Client: The target is a bacterial PIN domain-containing protein.

Target sequence: MKLLLDTHVLLWWHNEPSRLSESAHEAISNFDNEIFLSVVNGWEVQIKAQLGKLTLSKPLSVILEQEQATNDFRLLPVTMAHVLALDLFPLHHRDPFDRLLVAQVHQEEMTLVTHDPKLSAYAVPLLW

Starting minibinder sequence: SLSPAELAQKVLSIMRELKAVLKKSSNAELRAEFSEILAKIRSLFANSKFPPKSEEPTPEEVAKLQEILAELEKLREKVRAAQ

Consultant: All structures and binding effects discussed here are computed predictions, not measurements.

Client: What does Arg42Phe do? In the binder's second helix, Arg42 lies against target Trp13 and hydrogen-bonds to its backbone.

Consultant: The variant ranks far below the starting design, with no reliable binding pose. A phenyl ring cannot donate that hydrogen bond, and its bulk may fit poorly here.

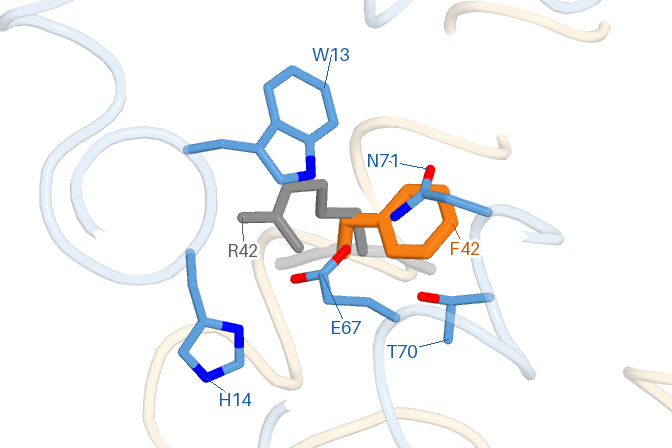
Arg42Phe overlaid on the earlier pose, with the old side chain gray, the new one orange, and target residues including Trp13 and Asn71 blue. These views use one predicted model apiece and draw its polar contacts as dashes; the text counts only contacts that most of the models share.

Client: What about Leu22Phe with Arg31Gln? Leu22, in the first helix, and Arg31, in the second, both touch target Phe31, and Arg31 forms a salt bridge with target Asp32.

Consultant: Predicted binding is greatly reduced, and the binder's placement becomes uncertain. The larger ring may crowd Phe31, while glutamine lacks the charge for the salt bridge. Either edit could be responsible.

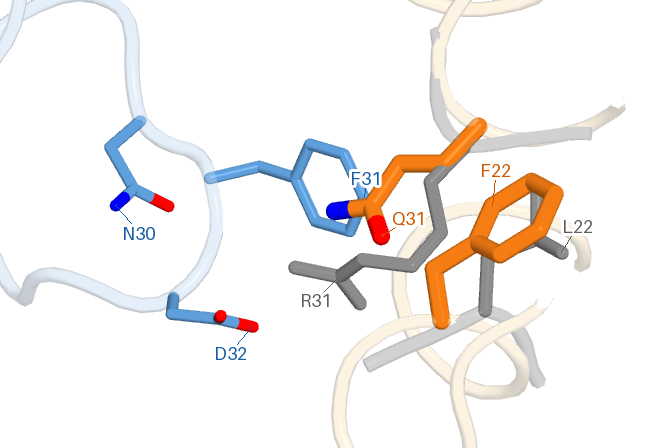
Leu22Phe and Arg31Gln overlaid on the earlier pose, near target Asn30, Phe31 and Asp32.

Client: And Leu22Ala with Leu38Ala? These leucines meet target Phe31 from the first and second helices.

Consultant: The pair scores far below the start and yields no trustworthy complex. Shortening both side chains probably strips hydrophobic cover from Phe31, and may also loosen the packing between the binder's helices.

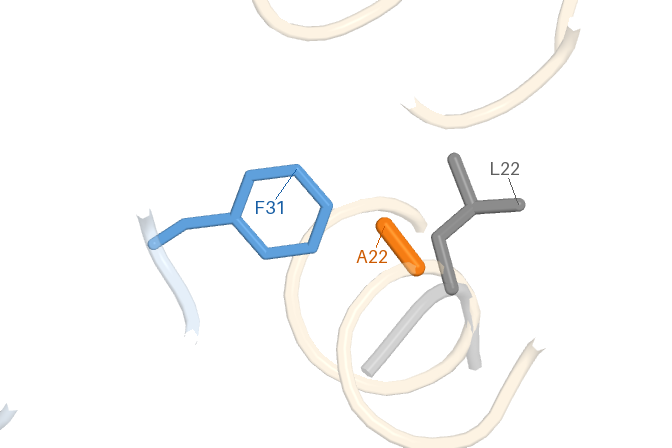
Leu22Ala overlaid on the earlier pose, beside target Phe31.

Client: Suppose the only edit is Leu38Glu, at that same contact with target Phe31?

Consultant: The predicted effect is strongly negative, with no dependable pose. Burying a carboxylate against an aromatic ring would cost it its surrounding water with little in return, which is a likely explanation.

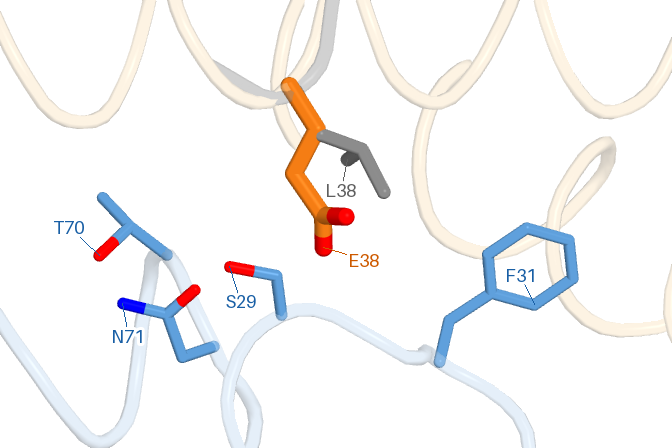
Leu38Glu overlaid on the earlier pose, among target Ser29, Phe31, Thr70 and Asn71.

Client: How does Leu12Val fare? Leu12, in the first helix, rests on target Ala69 and Thr70.

Consultant: Predicted binding is essentially unchanged, so the start remains the working design. Valine keeps the Ala69 contact but loses Thr70, and binder Arg16 gains a hydrogen bond to the backbone of target Gln68. The changes may offset each other, or leucine's extra reach may matter little.

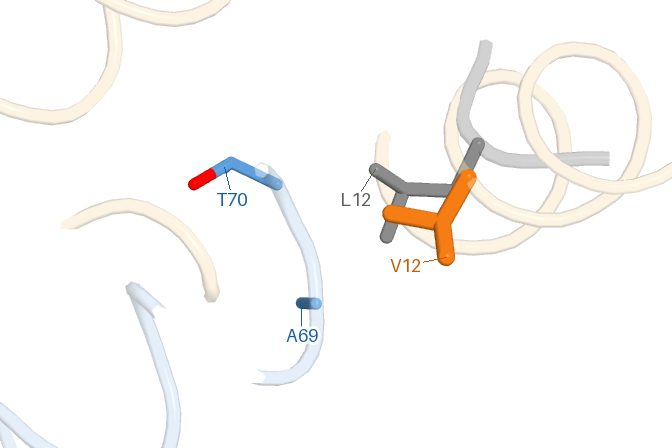
Leu12Val beside target Ala69 and Thr70.

Client: What happens with Lys23Arg plus Arg42Glu? Lys23, in the first helix, touches target Phe31 and Asp32, while Arg42 engages target Trp13.

Consultant: The calculation strongly disfavors this variant and cannot place it with confidence. Glutamate reverses the charge at position 42 and cannot donate a hydrogen bond to a backbone carbonyl. That is the more drastic chemical change, but the bulkier tip of Arg23 could also contribute.

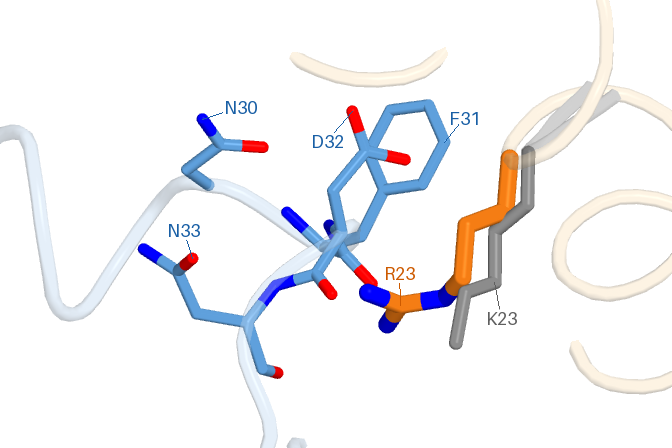
Lys23Arg overlaid on the earlier pose, near target Phe31 and Asp32.

Client: Ser35, in the binder's second helix, only grazes target Phe31. What comes of Ser35Tyr?

Consultant: It ranks far lower than the working design, and no clear binding arrangement emerges. Serine's slight contact does not explain so large a drop. Possibly there is no room for tyrosine beside the target loop carrying Phe31.

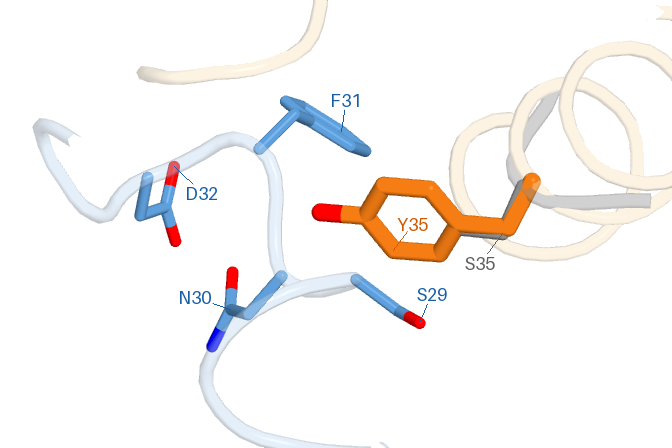
Ser35Tyr overlaid on the earlier pose, alongside target Ser29, Asn30, Phe31 and Asp32.

Client: And Arg16Ile with Arg42Ile? Arg16, in the first helix, hardly reaches target Ala69, whereas Arg42 has its hydrogen bond to target Trp13.

Consultant: Predicted binding is sharply reduced, leaving the pose unresolved. Isoleucine's side chain cannot hydrogen-bond, which may matter at position 42. Two beta-branched residues could also weaken the helices, and the edits' effects cannot be separated here.

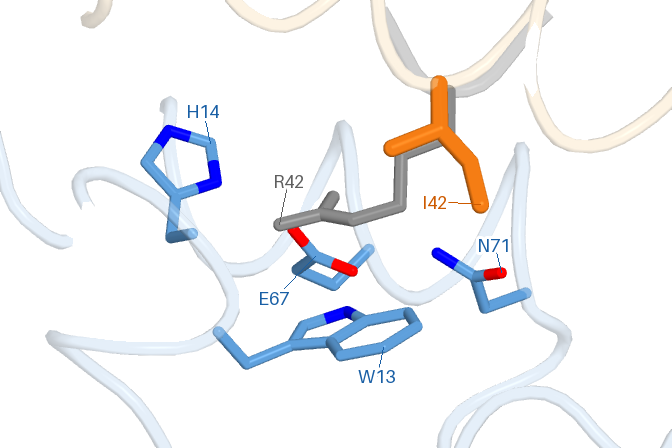
Arg42Ile overlaid on the earlier pose, near target Trp13, His14, Glu67 and Asn71.

Client: In the loop after the binder's second helix, Phe50 hydrogen-bonds through its backbone to target Gln66. What does Phe50Gln do?

Consultant: This variant ranks higher and becomes the working design. Gln50 keeps the backbone bond. Binder Pro51 now rests on target Val62, and binder Pro52 on target Glu65 and Gln66, although binder Lys53 loses its salt bridge to Glu65. The benefit seems indirect: replacing the aromatic ring may let the loop settle more closely against the target helix.

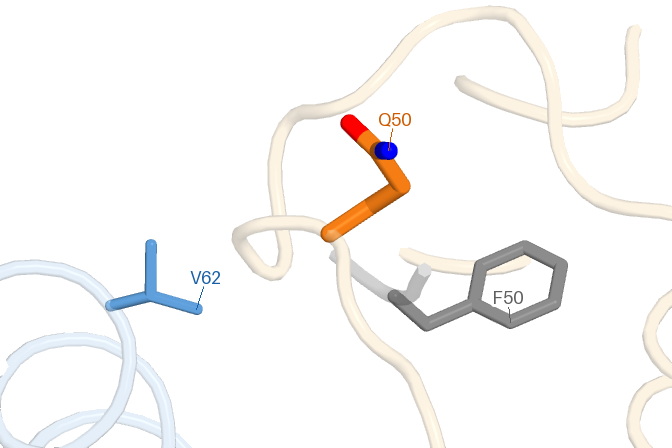
Phe50Gln near target Val62, with the old binder overlaid on the new pose.

Client: With Gln50 in place, what about Phe45Asn? Phe45, in the second helix, leans on target Thr70 and bonds through its backbone to target Gln66.

Consultant: It scores far below the working design. Asn45 scarcely reaches Thr70. Backbone hydrogen bonds also disappear from binder Ala46 to target Lys58, and from binder Ser48 and Gln50 to Gln66, though binder Lys23 gains contact with target Asp32. The large ring probably helps hold the helix end and adjoining loop in position.

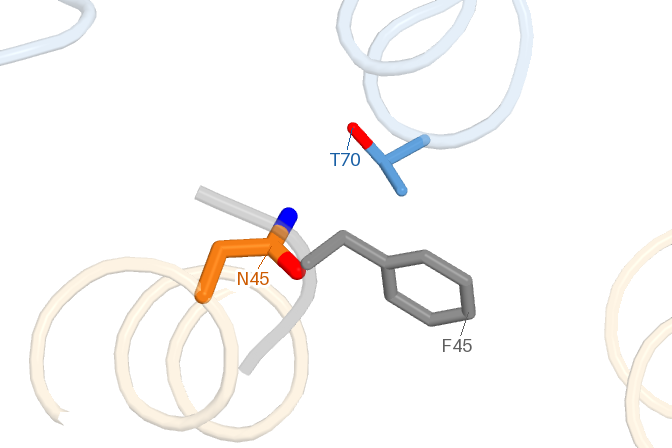
Phe45Asn beside target Thr70.

Client: In the working design, binder Lys23 touches target Phe31. How does Lys23Ala compare?

Consultant: The predicted effect is negative. Alanine still touches Phe31, so the contacts do not explain the loss. Lysine's length, or its positive charge near target Asp32, may be useful.

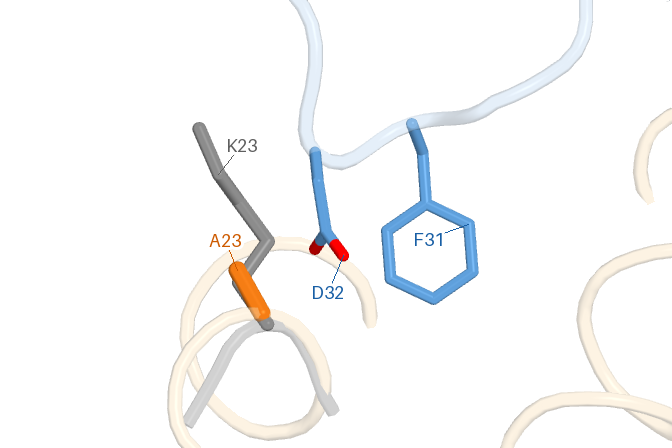
Lys23Ala beside target Phe31 and Asp32.

Client: What about Phe45Ser, replacing the binder ring that rests on target Thr70?

Consultant: It is heavily disfavored by the calculation. Serine hydrogen-bonds to Thr70, and binder Lys23 picks up target Asp32, but the backbone bonds from binder Ala46, Ser48 and Gln50 vanish as they do with asparagine. A local hydrogen bond apparently cannot replace the support that the ring gives this whole segment.

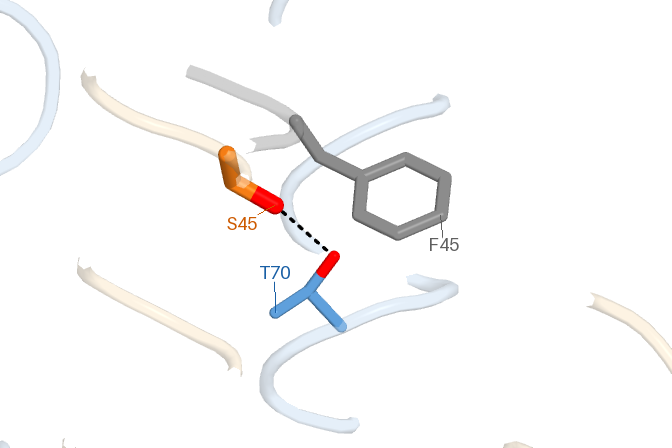
Phe45Ser beside target Thr70.

Client: Binder Arg42 now lies against target Trp13 and Asn71, hydrogen-bonding to Asn71 and the backbone of target Ser29. What does Arg42Ser do?

Consultant: It ranks about level with the working design, which keeps arginine. Serine retains only the hydrogen bond to Asn71. This suggests that a suitable polar group matters more here than length or positive charge.

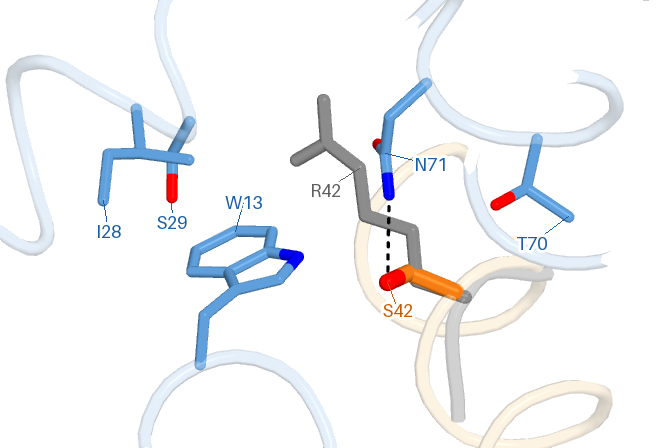
Arg42Ser among target Trp13, Ser29 and Asn71.

Client: And Lys23Arg together with Arg42Ile? That changes the lysine on target Phe31 and the arginine bonded to target Ser29 and Asn71.

Consultant: Predicted binding is much reduced, and no convincing pose remains. Losing the polar group at position 42 is a plausible cause. Lys23Arg is again paired with another edit, so its own effect is unknown.

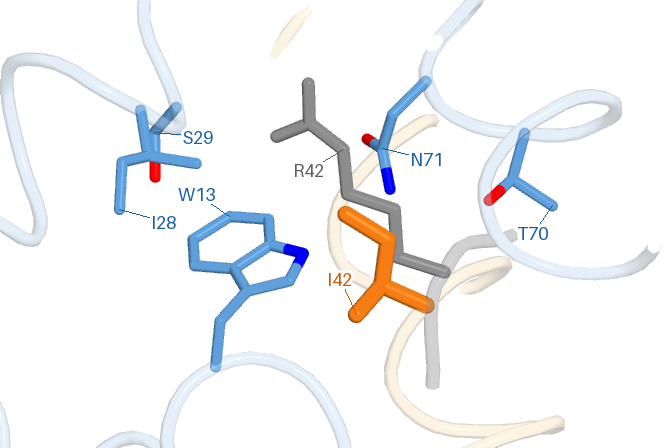
Arg42Ile overlaid on the earlier pose, near target Trp13, Ser29 and Asn71.

Client: Phe34, in the binder's second helix, sits against target Phe31. How does Phe34Gln turn out?

Consultant: The variant ranks far lower, without a credible bound arrangement. A flexible polar amide is probably a poor substitute for an aromatic ring in the hydrophobic cluster around Phe31, in keeping with the result for Leu38Glu.

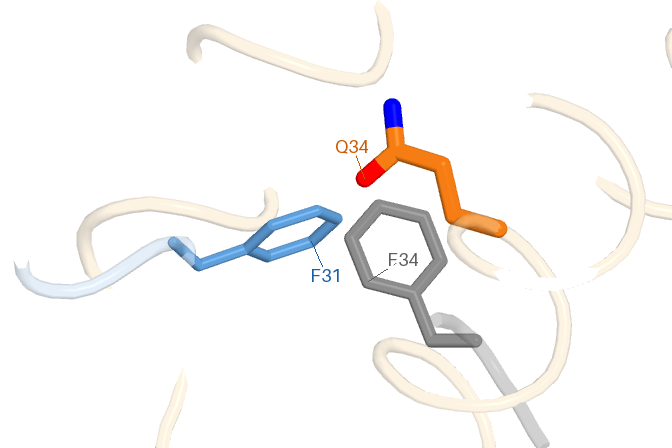
Phe34Gln beside target Phe31.

Client: What about Lys49Arg? This lysine in the binder loop hydrogen-bonds to the backbone of target Ser57.

Consultant: The predicted effect is roughly neutral, and the edit is not carried forward. Arginine makes the same bond, so either long, positively charged donor appears to serve.

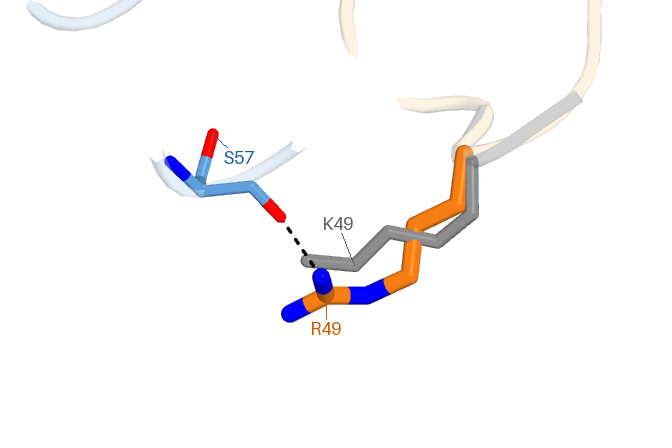
Lys49Arg beside target Ser57.

Client: What happens with Met15Lys and Pro52Val? Met15, in the first helix, touches target Thr70, and Pro52, in the loop, touches target Glu65, Gln66 and Ala69.

Consultant: Predicted binding is improved, and both edits join Gln50 in the working design. Lys15 hydrogen-bonds to the backbones of Ala69 and Thr70 and forms a salt bridge with target Asp72. Val52 keeps proline's contacts and adds a bond from its own backbone to Glu65. Elsewhere, binder Lys23 meets target Asp32, and the backbone of binder Phe45 bonds to target Lys58.

Lysine plausibly suits the exposed carbonyls at the end of the target helix and the nearby acid, while valine supplies a backbone NH that proline lacks. Either edit, or both, could account for the gain.

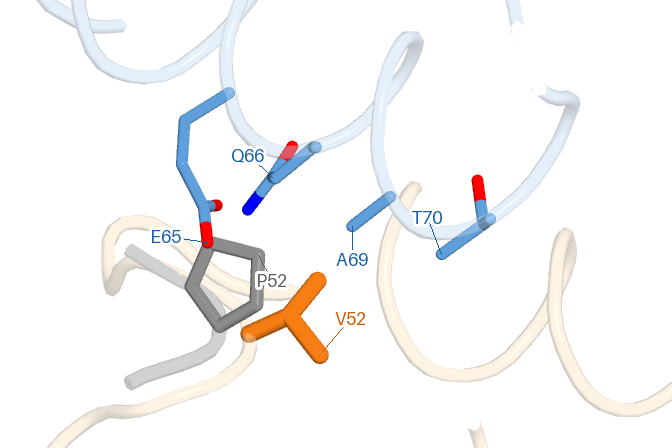
Pro52Val among target Glu65, Gln66, Ala69 and Thr70.

Client: From there, what about Lys23His with Lys49Phe? Lys23 touches target Phe31 and Asp32, and Lys49 bonds to the backbone of target Ser57.

Consultant: This scores below the working design. His23 keeps only Asp32, and Phe49 makes no lasting target contact. Binder Lys24 gains packing and a backbone bond with Asp32, while binder Arg42 trades its bonds to target Ser29 and Asn71 for one to the backbone of target Trp13. The lost Ser57 bond and reduced cover of Phe31 could each contribute.

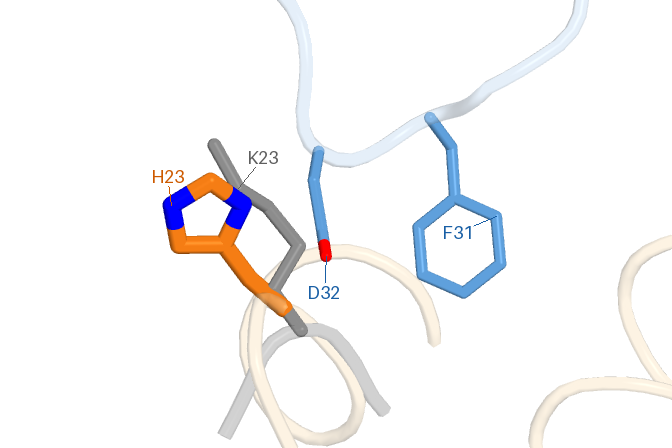
Lys23His beside target Phe31 and Asp32.

Client: What does Arg42Ile do alone? In the working design, Arg42 contacts target Trp13, Ser29 and Asn71, hydrogen-bonding to the latter two.

Consultant: It ranks lower. Isoleucine still touches Trp13 and Asn71 but makes neither hydrogen bond. Binder Leu38 also loses target Phe31, and binder Phe45 loses its backbone bond to target Lys58. Since serine is tolerated in the previous working design, hydrogen bonding seems more valuable here than nonpolar packing alone.

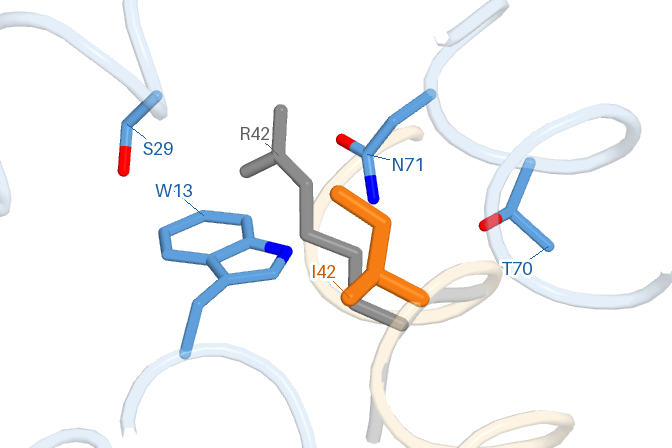
Arg42Ile among target Trp13, Ser29, Thr70 and Asn71.

Client: Which design is best overall?

Consultant: The one carrying Met15Lys, Phe50Gln and Pro52Val. It ranks far above the start, and its interface is predicted with confidence.

Final sequence: SLSPAELAQKVLSIKRELKAVLKKSSNAELRAEFSEILAKIRSLFANSKQPVKSEEPTPEEVAKLQEILAELEKLREKVRAAQ

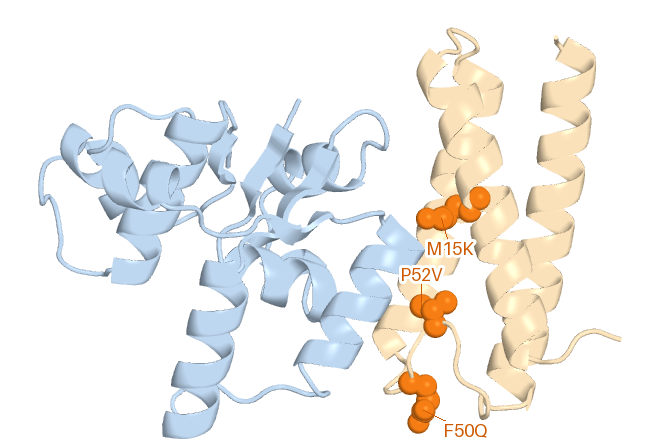
The final complex, with the target pale blue, the binder pale orange and the side chains that differ from the start as orange spheres.

Client: So what does this target want from a binder?

Consultant: The predictions favor a hydrophobic cluster around target Phe31, built from binder Leu22, Phe34 and Leu38. Positive side chains border it: binder Lys19 pairs with target Asp72, and binder Lys23 and Arg31 meet target Asp32.

Along the target helix, they favor a large hydrophobic ring at binder position 45, against target Gln66 and Thr70. The adjoining binder loop does best with Gln50, and attaches largely through backbone hydrogen bonds. Binder Lys15 and Val52 are favored as a pair. Position 42 appears to need a hydrogen-bond donor, with arginine or serine serving, while position 49 accepts lysine or arginine and position 12 leucine or valine.

The predictions argue against putting polar residues in the hydrophobic cluster, shrinking both its leucines, or adding a bulky ring at binder position 35. They also disfavor alanine at 23, hydrophobic replacements at 42 and small polar side chains at 45.